Reshaping a nanobody against a Kosmotoga NADH dehydrogenase

A tyrosine on a strand of the target, an NADH dehydrogenase from Kosmotoga, lay between two kinds of surface: a hydrophobic helix face and a loop bearing adjacent glutamates. All structures and binding effects described here were inferred by computation, not observed in experiments.

Target sequence: MKVKICVGTMCHLMGSSEVLYMAHEIASKSKNIEIEACTCLDHCHLGKKPPIVEIDGKVYEEVTPEILKELLEAVK

Starting nanobody: QVQLVESGGGLVQPGGSLRLSCAASGSISFILRDGWYRQAPGEQRESVASMNFLGSPTYADSVKGRFTISRDNAKNTVALQMNSLKPEDTAVYYCHARIVSGGRADNYWGQGTQVTVSS

Co-folded model of the target and the binder:
């Protein structure tokens, strides 16, 4: 499973660094989860609401650290 | 506000089929999971079928091979196709969804729809 976390300027202002930290904590406990930071600056301009996370090619909006934790833990 | 509206319940003979549908409306970012629960008189509510955000289904052992859950993300609907129905499938069926909206995840339930399997 590949998780890309948007760390572009607008997403950073909306807390993407905390999302990235949570992602790395969860991935340290599971070898099947790969974390990548990316600078996709256009998501906020397209009306998407930060924090923005891409999981296996699909984009999810409003993914707070707690929501990301729940989302990744449900996958097992 | 998010609302779940169920449909498709009714009375059917043993061996028959029904299709339940649940439409989610309101401001939705995405669905973490959704599915169906049921409750028979005098029993606890039990999970029947659920689907995670990746579209992977999970079924109760008692319905495997007979029930199929599906989701239409464009319409925000989840459906339960129920085949080979038995009297023991008689229950009130509830739609459930855990939905991200406004930066938080919350649980939502439908009002329930009666399914009765009787000869």
């Amino acid at each position: 499973m590949k998780v890309k976390i948007c760390v572009g300027t607008m997403c950073h202002l909306m807390g993407s660094s905390e999302v990235l930290y949570m992602a790395h904590e969860i991935a340290s406990k599971s070898k099947n989860i790969e974390i990548e930071a990316c600078t996709c600056l256009d998501h906020c301009h397209l009306g998407k609401k930060p924090p923005i996370v891409e999981i296996d090619g699909k984009v999810y909006e409003e993914v707070t650290p707690e929501i990301l934790k729940e989302l990744l833990e449900a996958v097992k | 506000q998010v609302q779940l509206v169920e449909s498709g319940g009714g009375l059917v003979q043993p061996g028959g089929s029904l299709r339940l549908s649940c439409a989610a409306s309101g401001s939705i970012s995405f669905i973490l999971r959704d599915g169906w629960y049921r409750q028979a008189p005098g029993e606890q509510r039990e999970s029947v079928a659920s689907m995670n955000f990746l579209g992977s289904p999970t079924y109760a052992d008692s319905v495997k091979g007979r029930f199929t859950i599906s989701r239409d993300n464009a319409k925000n609907t989840v459906a339960l196709q129920m085949n080979s129905l038995k009297p023991e499938d008689t229950a009130v069926y509830y739609c459930h969804a855990r939905i991200v909206s406004g930066g938080r995840a919350d649980n939502y339930w439908g009002q329930g729809t009666q399914v009765t399997v009787s000869s």

In the starting model, the binder's Phe30 in CDR1 and Phe53 in CDR2 both rested against that tyrosine, Tyr60, and the target's Leu71. Binder residues Leu32, Leu54 and Val100 lay along the helix, while Arg33 and Arg98 formed salt bridges with its Glu70. The binder's Ser29 and Gly102 hydrogen-bonded to the acidic loop at Glu61 and Glu62, respectively. Each mutant was made from, and compared with, the best design so far, called the baseline.

After Gly103Tyr in CDR3, the binder was predicted to bind more tightly. Glycine had only grazed the target. Tyrosine packed against the target's Met14, Glu62 and Thr64, hydrogen-bonded to the backbone of Pro50, and bonded through its own backbone to Glu62. The ring probably covered surface that glycine left bare. This mutant became the baseline.

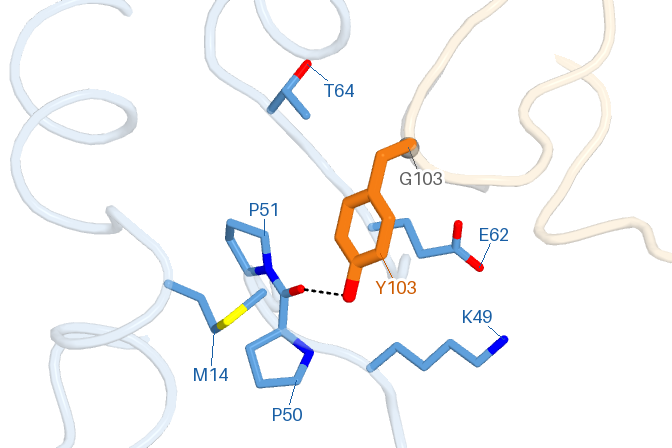
Gly103Tyr, with the old residue gray, the new orange, and target residues including Met14, Pro50, Glu62 and Thr64 blue. Each close-up shows one of several predicted models, with close polar atoms joined by dashes; the text counts only contacts that most of the models share.

Once the binder acquired Phe30Tyr/Leu32Tyr/Gly102Arg, the complex was expected to be far less stable. The original residues had supplied packing around the target's Leu71 and a bond to Glu62. The mutant could not be placed reliably, so no single swap could be blamed, and the baseline stood.

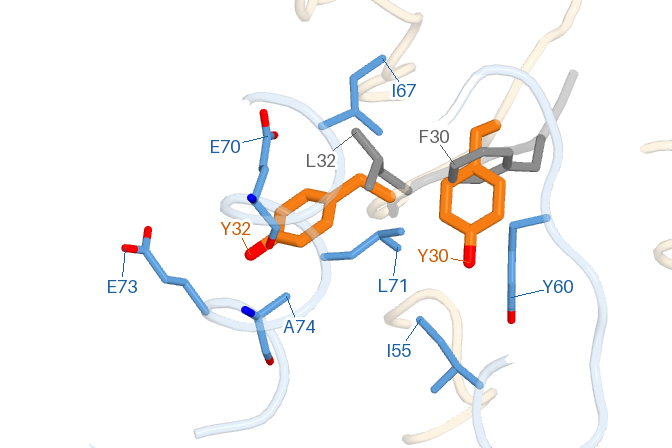
Phe30Tyr/Leu32Tyr laid onto the earlier pose, near target Tyr60, Glu70 and Leu71.

In the calculations, Phe53Trp/Arg104Glu seemed neutral for binding. Tryptophan kept phenylalanine's contacts, reached the target's Met1 and bonded to the backbone of Leu71, while either residue at binder position 104 merely brushed Ile67. The added contacts brought no evident gain, and neither swap was kept.

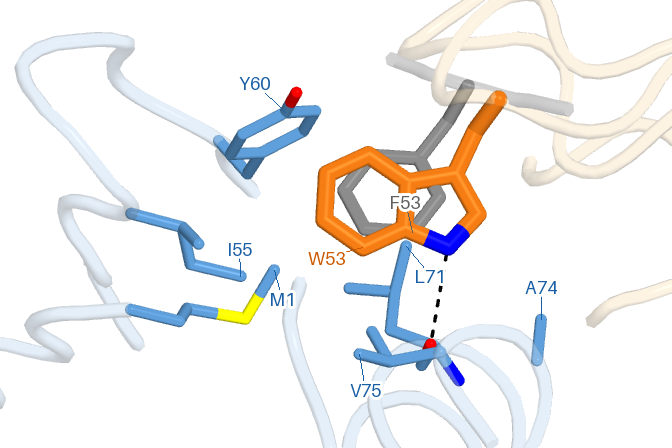
Phe53Trp among target Met1, Ile55, Tyr60, Leu71 and Val75.

With Leu32Tyr/Phe53Met, the modelled grip on the target was far worse. Both original side chains had touched the target's Leu71, and the discarded mutant had no dependable pose. Leu32Tyr had now appeared in two large losses, suggesting that a ring fitted poorly against the helix, although neither mutant isolated it.

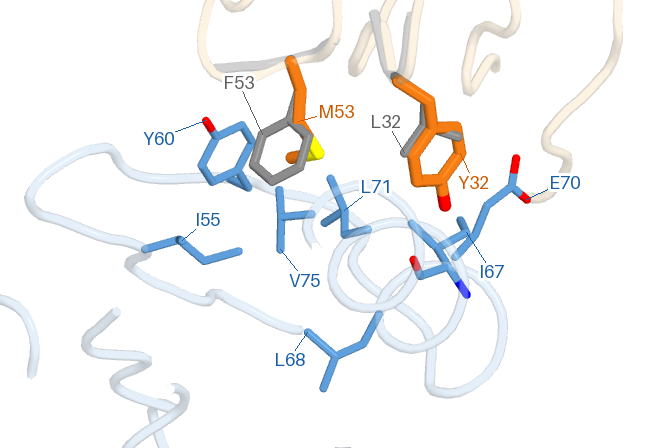
Leu32Tyr/Phe53Met superimposed on the earlier pose, near target Tyr60, Glu70, Leu71 and Val75.

After Tyr103Gly/Asp106Asn, predicted binding was looser. Removing the ring gave up its packing and hydrogen bonds, and neighboring Gly102 lost its bond to the target's Glu62. Binder position 106 made no lasting contact in either form, so the missing tyrosine was the likelier cause. The baseline was retained.

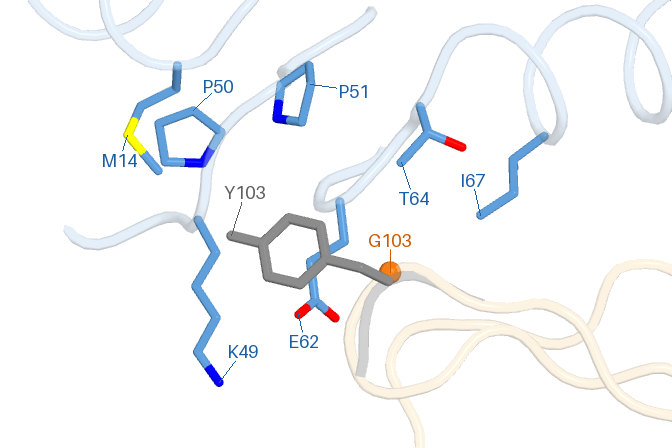
Tyr103Gly beside target Met14, Pro50, Glu62 and Thr64.

Given Ser101Arg, the complex was expected to be about as stable as before. A positive charge might seem suited to the target's Glu62, but arginine, like serine, scarcely touched it. The swap was not carried forward.

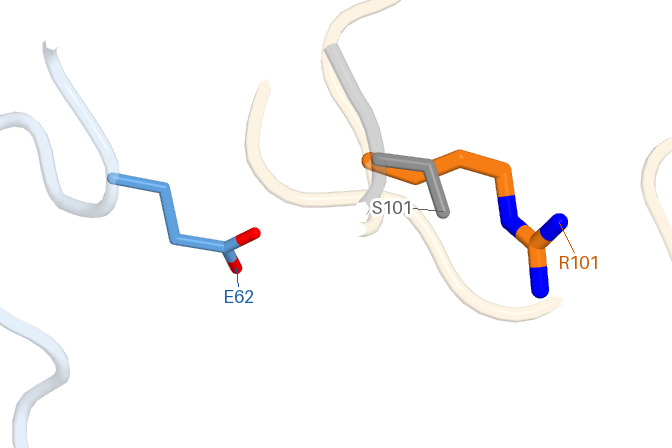
Ser101Arg near target Glu62.

Tyr103Phe appeared to leave computed binding about unchanged. Phenylalanine lost the hydrogen bond to the target's Pro50 but preserved the packing and the backbone bond to Glu62. Because the two residues differ only by a hydroxyl, the ring probably supplied most of the benefit. Tyrosine stayed in the baseline.

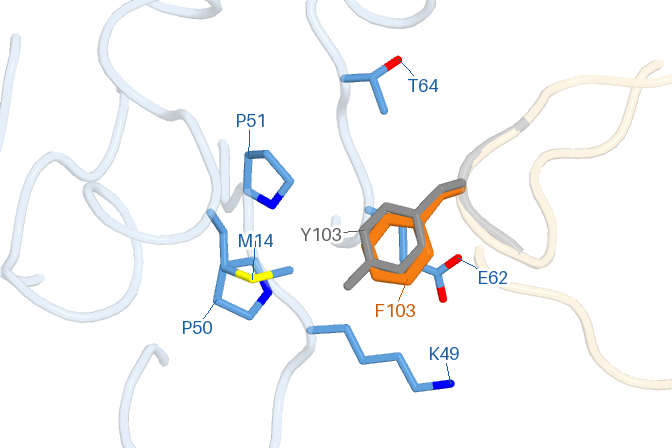
Tyr103Phe with target Met14, Pro50, Glu62 and Thr64.

With Ser29Asn/Gly102Glu, the binder was predicted to hold the target about as well. Asparagine still bonded to the backbone of the target's Glu61, and binder position 102 still reached Glu62 through its main chain, which needs no particular side chain. The binder's Phe30 slipped off Val63. Neither swap was adopted.

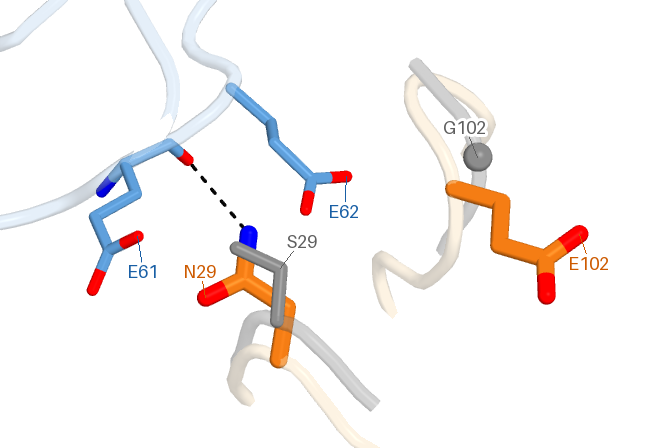
Ser29Asn/Gly102Glu beside target Glu61 and Glu62.

After Phe53His/Asp106Asn, tighter binding was predicted. Phenylalanine had offered only packing, against the target's Ile55, Tyr60, Leu71 and Val75. Histidine stayed against Tyr60 and Leu71 while hydrogen-bonding to Tyr60 and the Leu71 backbone, and its own backbone bonded to Lys58. The binder's Asn52 gained a bond to the backbone of Ala74, and its Phe30 traded Val63 for Ile67. A small polar ring plausibly suited this edge of the hydrophobic patch, although its effect was not separated from that of Asn106, which made no steady contact. Both swaps entered the baseline.

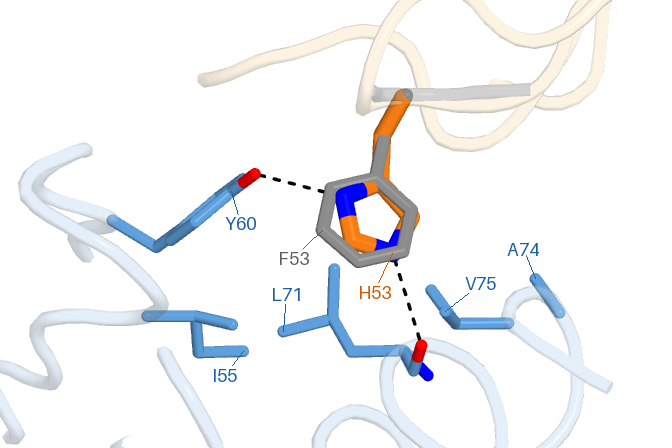
Phe53His among target Ile55, Tyr60, Leu71, Ala74 and Val75.

Once Ser29Asp was introduced, the computed complex was less stable. Serine's bond to the target's Glu61 backbone gave way to a carboxylate close to Glu62, and the binder's Phe30 lost contact with Leu71. Since the similarly sized asparagine had been tolerated, charge repulsion was the likely cause. Serine was kept.

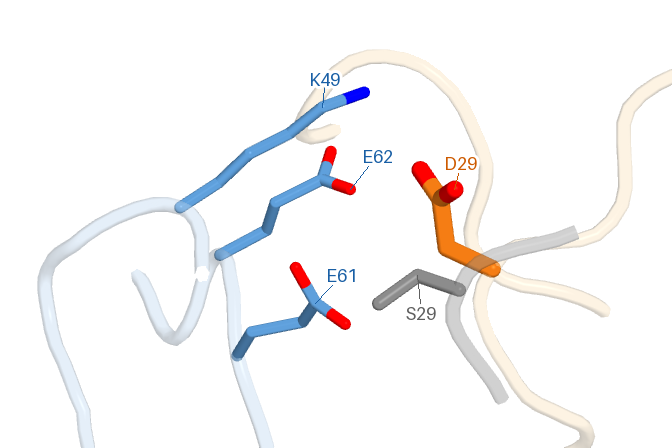
Ser29Asp near target Lys49, Glu61 and Glu62.

Pro57Ala seemed to make little difference to predicted binding. Neither residue at this CDR2 position engaged the target consistently, and the baseline remained.

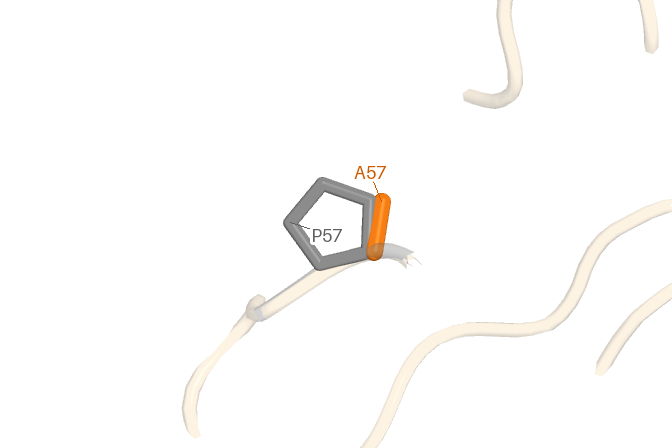
Pro57Ala, with no target residue close enough to draw.

With Phe30Pro/Tyr103Phe, the predicted grip was far weaker. No trustworthy pose emerged, and the mutant was dropped. Tyr103Phe alone had been neutral, so suspicion fell on proline, which removed the ring lying against the target's Tyr60, Ile67 and Leu71 and may also have distorted CDR1.

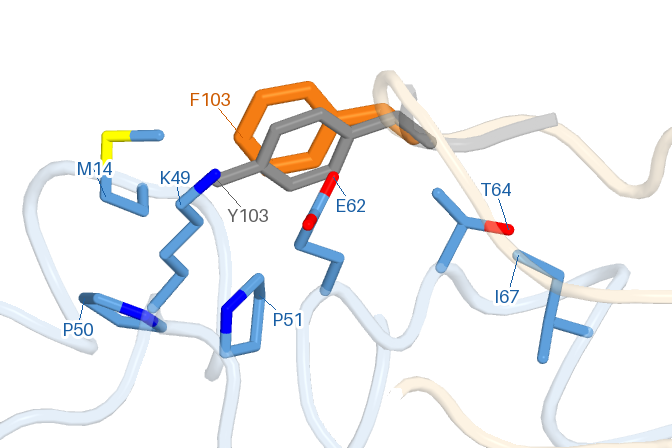
Tyr103Phe near target Met14, Glu62, Thr64 and Ile67.

After Ser101Thr, the binder was expected to bind much as before. Threonine, like serine, only skimmed the target's Glu62. The binder's Asn52 lost its bond to Ala74 without apparent cost, and the swap was set aside.

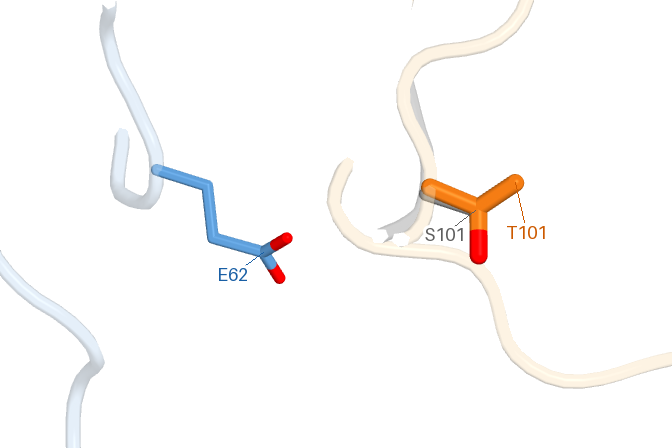
Ser101Thr beside target Glu62.

Given Tyr103Asp, the modelled complex was far less stable. Aspartate lost the ring's packing and bonds and hardly met the target. The binder's Ser29 and Gly102 also lost their hydrogen bonds, and Arg33 its salt bridge. A short acid probably both left the surface uncovered and was repelled by the target's Glu62. The baseline kept tyrosine.

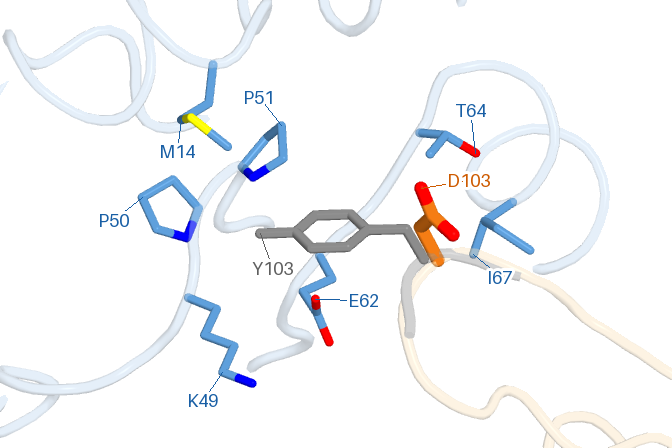
Tyr103Asp with target Met14, Pro50, Glu62 and Thr64.

Val100Leu appeared to hurt computed binding severely. Valine had sat against the target's Ile67, whereas the leucine mutant could not be positioned with confidence. The site may have required a compact, beta-branched side chain, but no contacts were available to confirm this. Valine stayed.

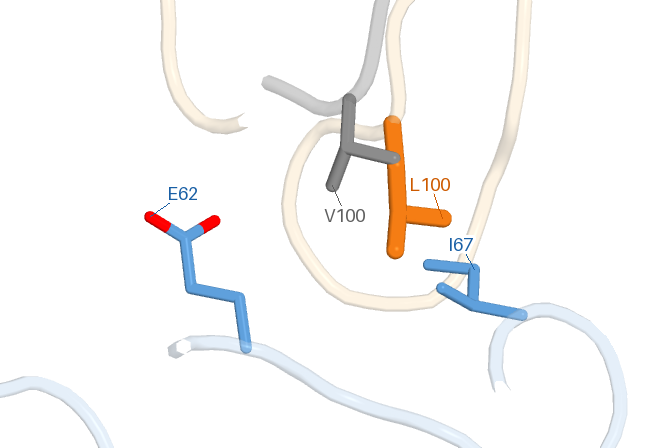
Val100Leu laid onto the earlier pose, near target Glu62 and Ile67.

With Phe30Tyr/Arg33Tyr/Ser56Gly, the binder was predicted to grip better. Its Tyr30 stayed on the target's Tyr60 but left Ile67 and Leu71 to pack against Glu61 and bond to that residue's backbone, which Ser29 released. Tyr33 gave up arginine's salt bridge to Glu70 and only brushed Ala74, while position 56 still made no steady contact. The binder's Asn52 and Leu54 gained packing against Ala74 and Lys58, respectively. No swap could take sole credit, but Phe30Tyr, earlier part of a large loss, was evidently acceptable in this company. All three joined the baseline.

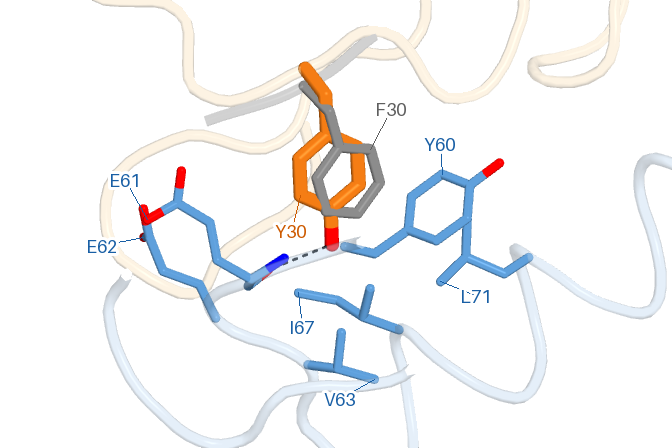
Phe30Tyr among target Tyr60, Glu61, Ile67 and Leu71.

After Tyr30Val, looser binding was predicted. Valine still touched the target's Tyr60 but lost the packing and hydrogen bond at Glu61. The binder's Ser29 switched from Glu62 back to the Glu61 backbone, apparently without compensating. Valine was probably too short to replace a ring, and tyrosine was retained.

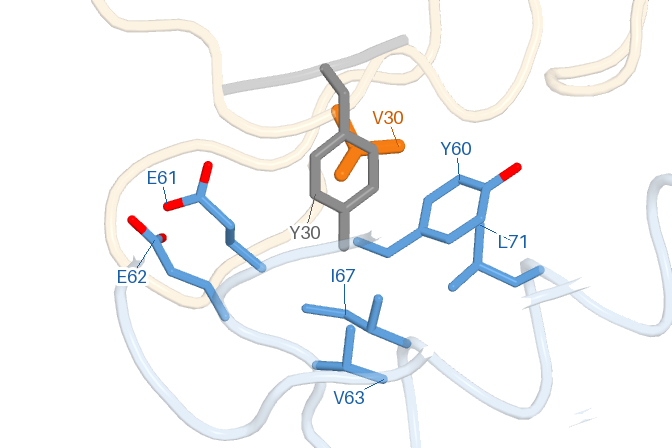
Tyr30Val near target Tyr60, Glu61 and Glu62.

Once the binder acquired Ser101Ile, the complex was expected to be about as stable as before. Isoleucine made the same glancing contact with the target's Glu62 as serine, suggesting that this side chain contributed little whatever its chemistry. The baseline was unchanged.

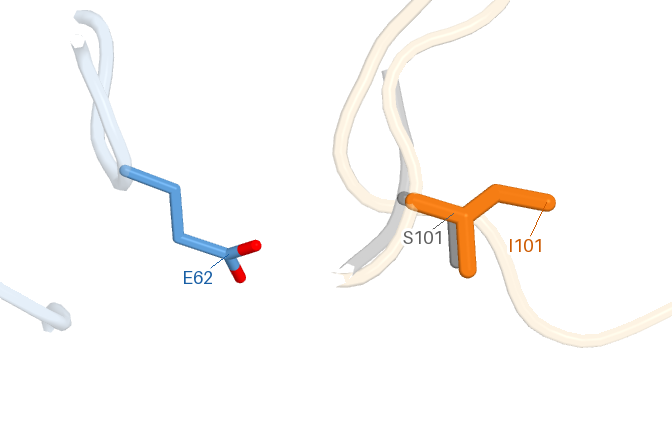
Ser101Ile next to target Glu62.

The best design therefore carried Phe30Tyr/Arg33Tyr/Phe53His/Ser56Gly/Gly103Tyr/Asp106Asn. It was predicted to bind far better than the starting nanobody, with moderate confidence in the modelled interface.

Final sequence: QVQLVESGGGLVQPGGSLRLSCAASGSISYILYDGWYRQAPGEQRESVASMNHLGGPTYADSVKGRFTISRDNAKNTVALQMNSLKPEDTAVYYCHARIVSGYRANNYWGQGTQVTVSS

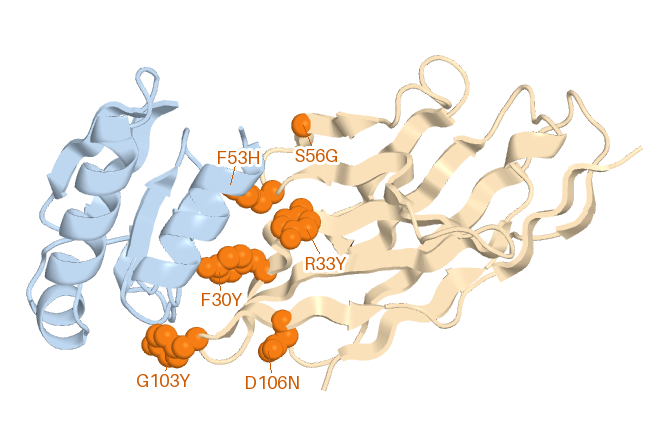
The whole final complex, with the target pale blue, the binder pale orange and side chains that differ from the start as orange spheres.

Overall, the predictions favored rings at three binder positions. Position 103 did best with tyrosine or phenylalanine against the target's Glu62 and Thr64. At position 53, histidine combined packing with hydrogen bonds around Tyr60 and Leu71, and at position 30, tyrosine spanned Tyr60 and Glu61, although both arrived alongside other swaps. Along the target's helix, the best design retained Leu32 against Glu70 and Leu71, Val100 against Ile67, and the untested Arg98 salt bridge to Glu70. Binder positions 57 and 101 tolerated the changes tried without rewarding them. The predictions disfavored aspartate at 29 or 103 near the acidic loop, though glutamate was tolerated at 102. They also argued against losing the ring at 30 or 103, against leucine at 100 and, less certainly, against tyrosine at 32.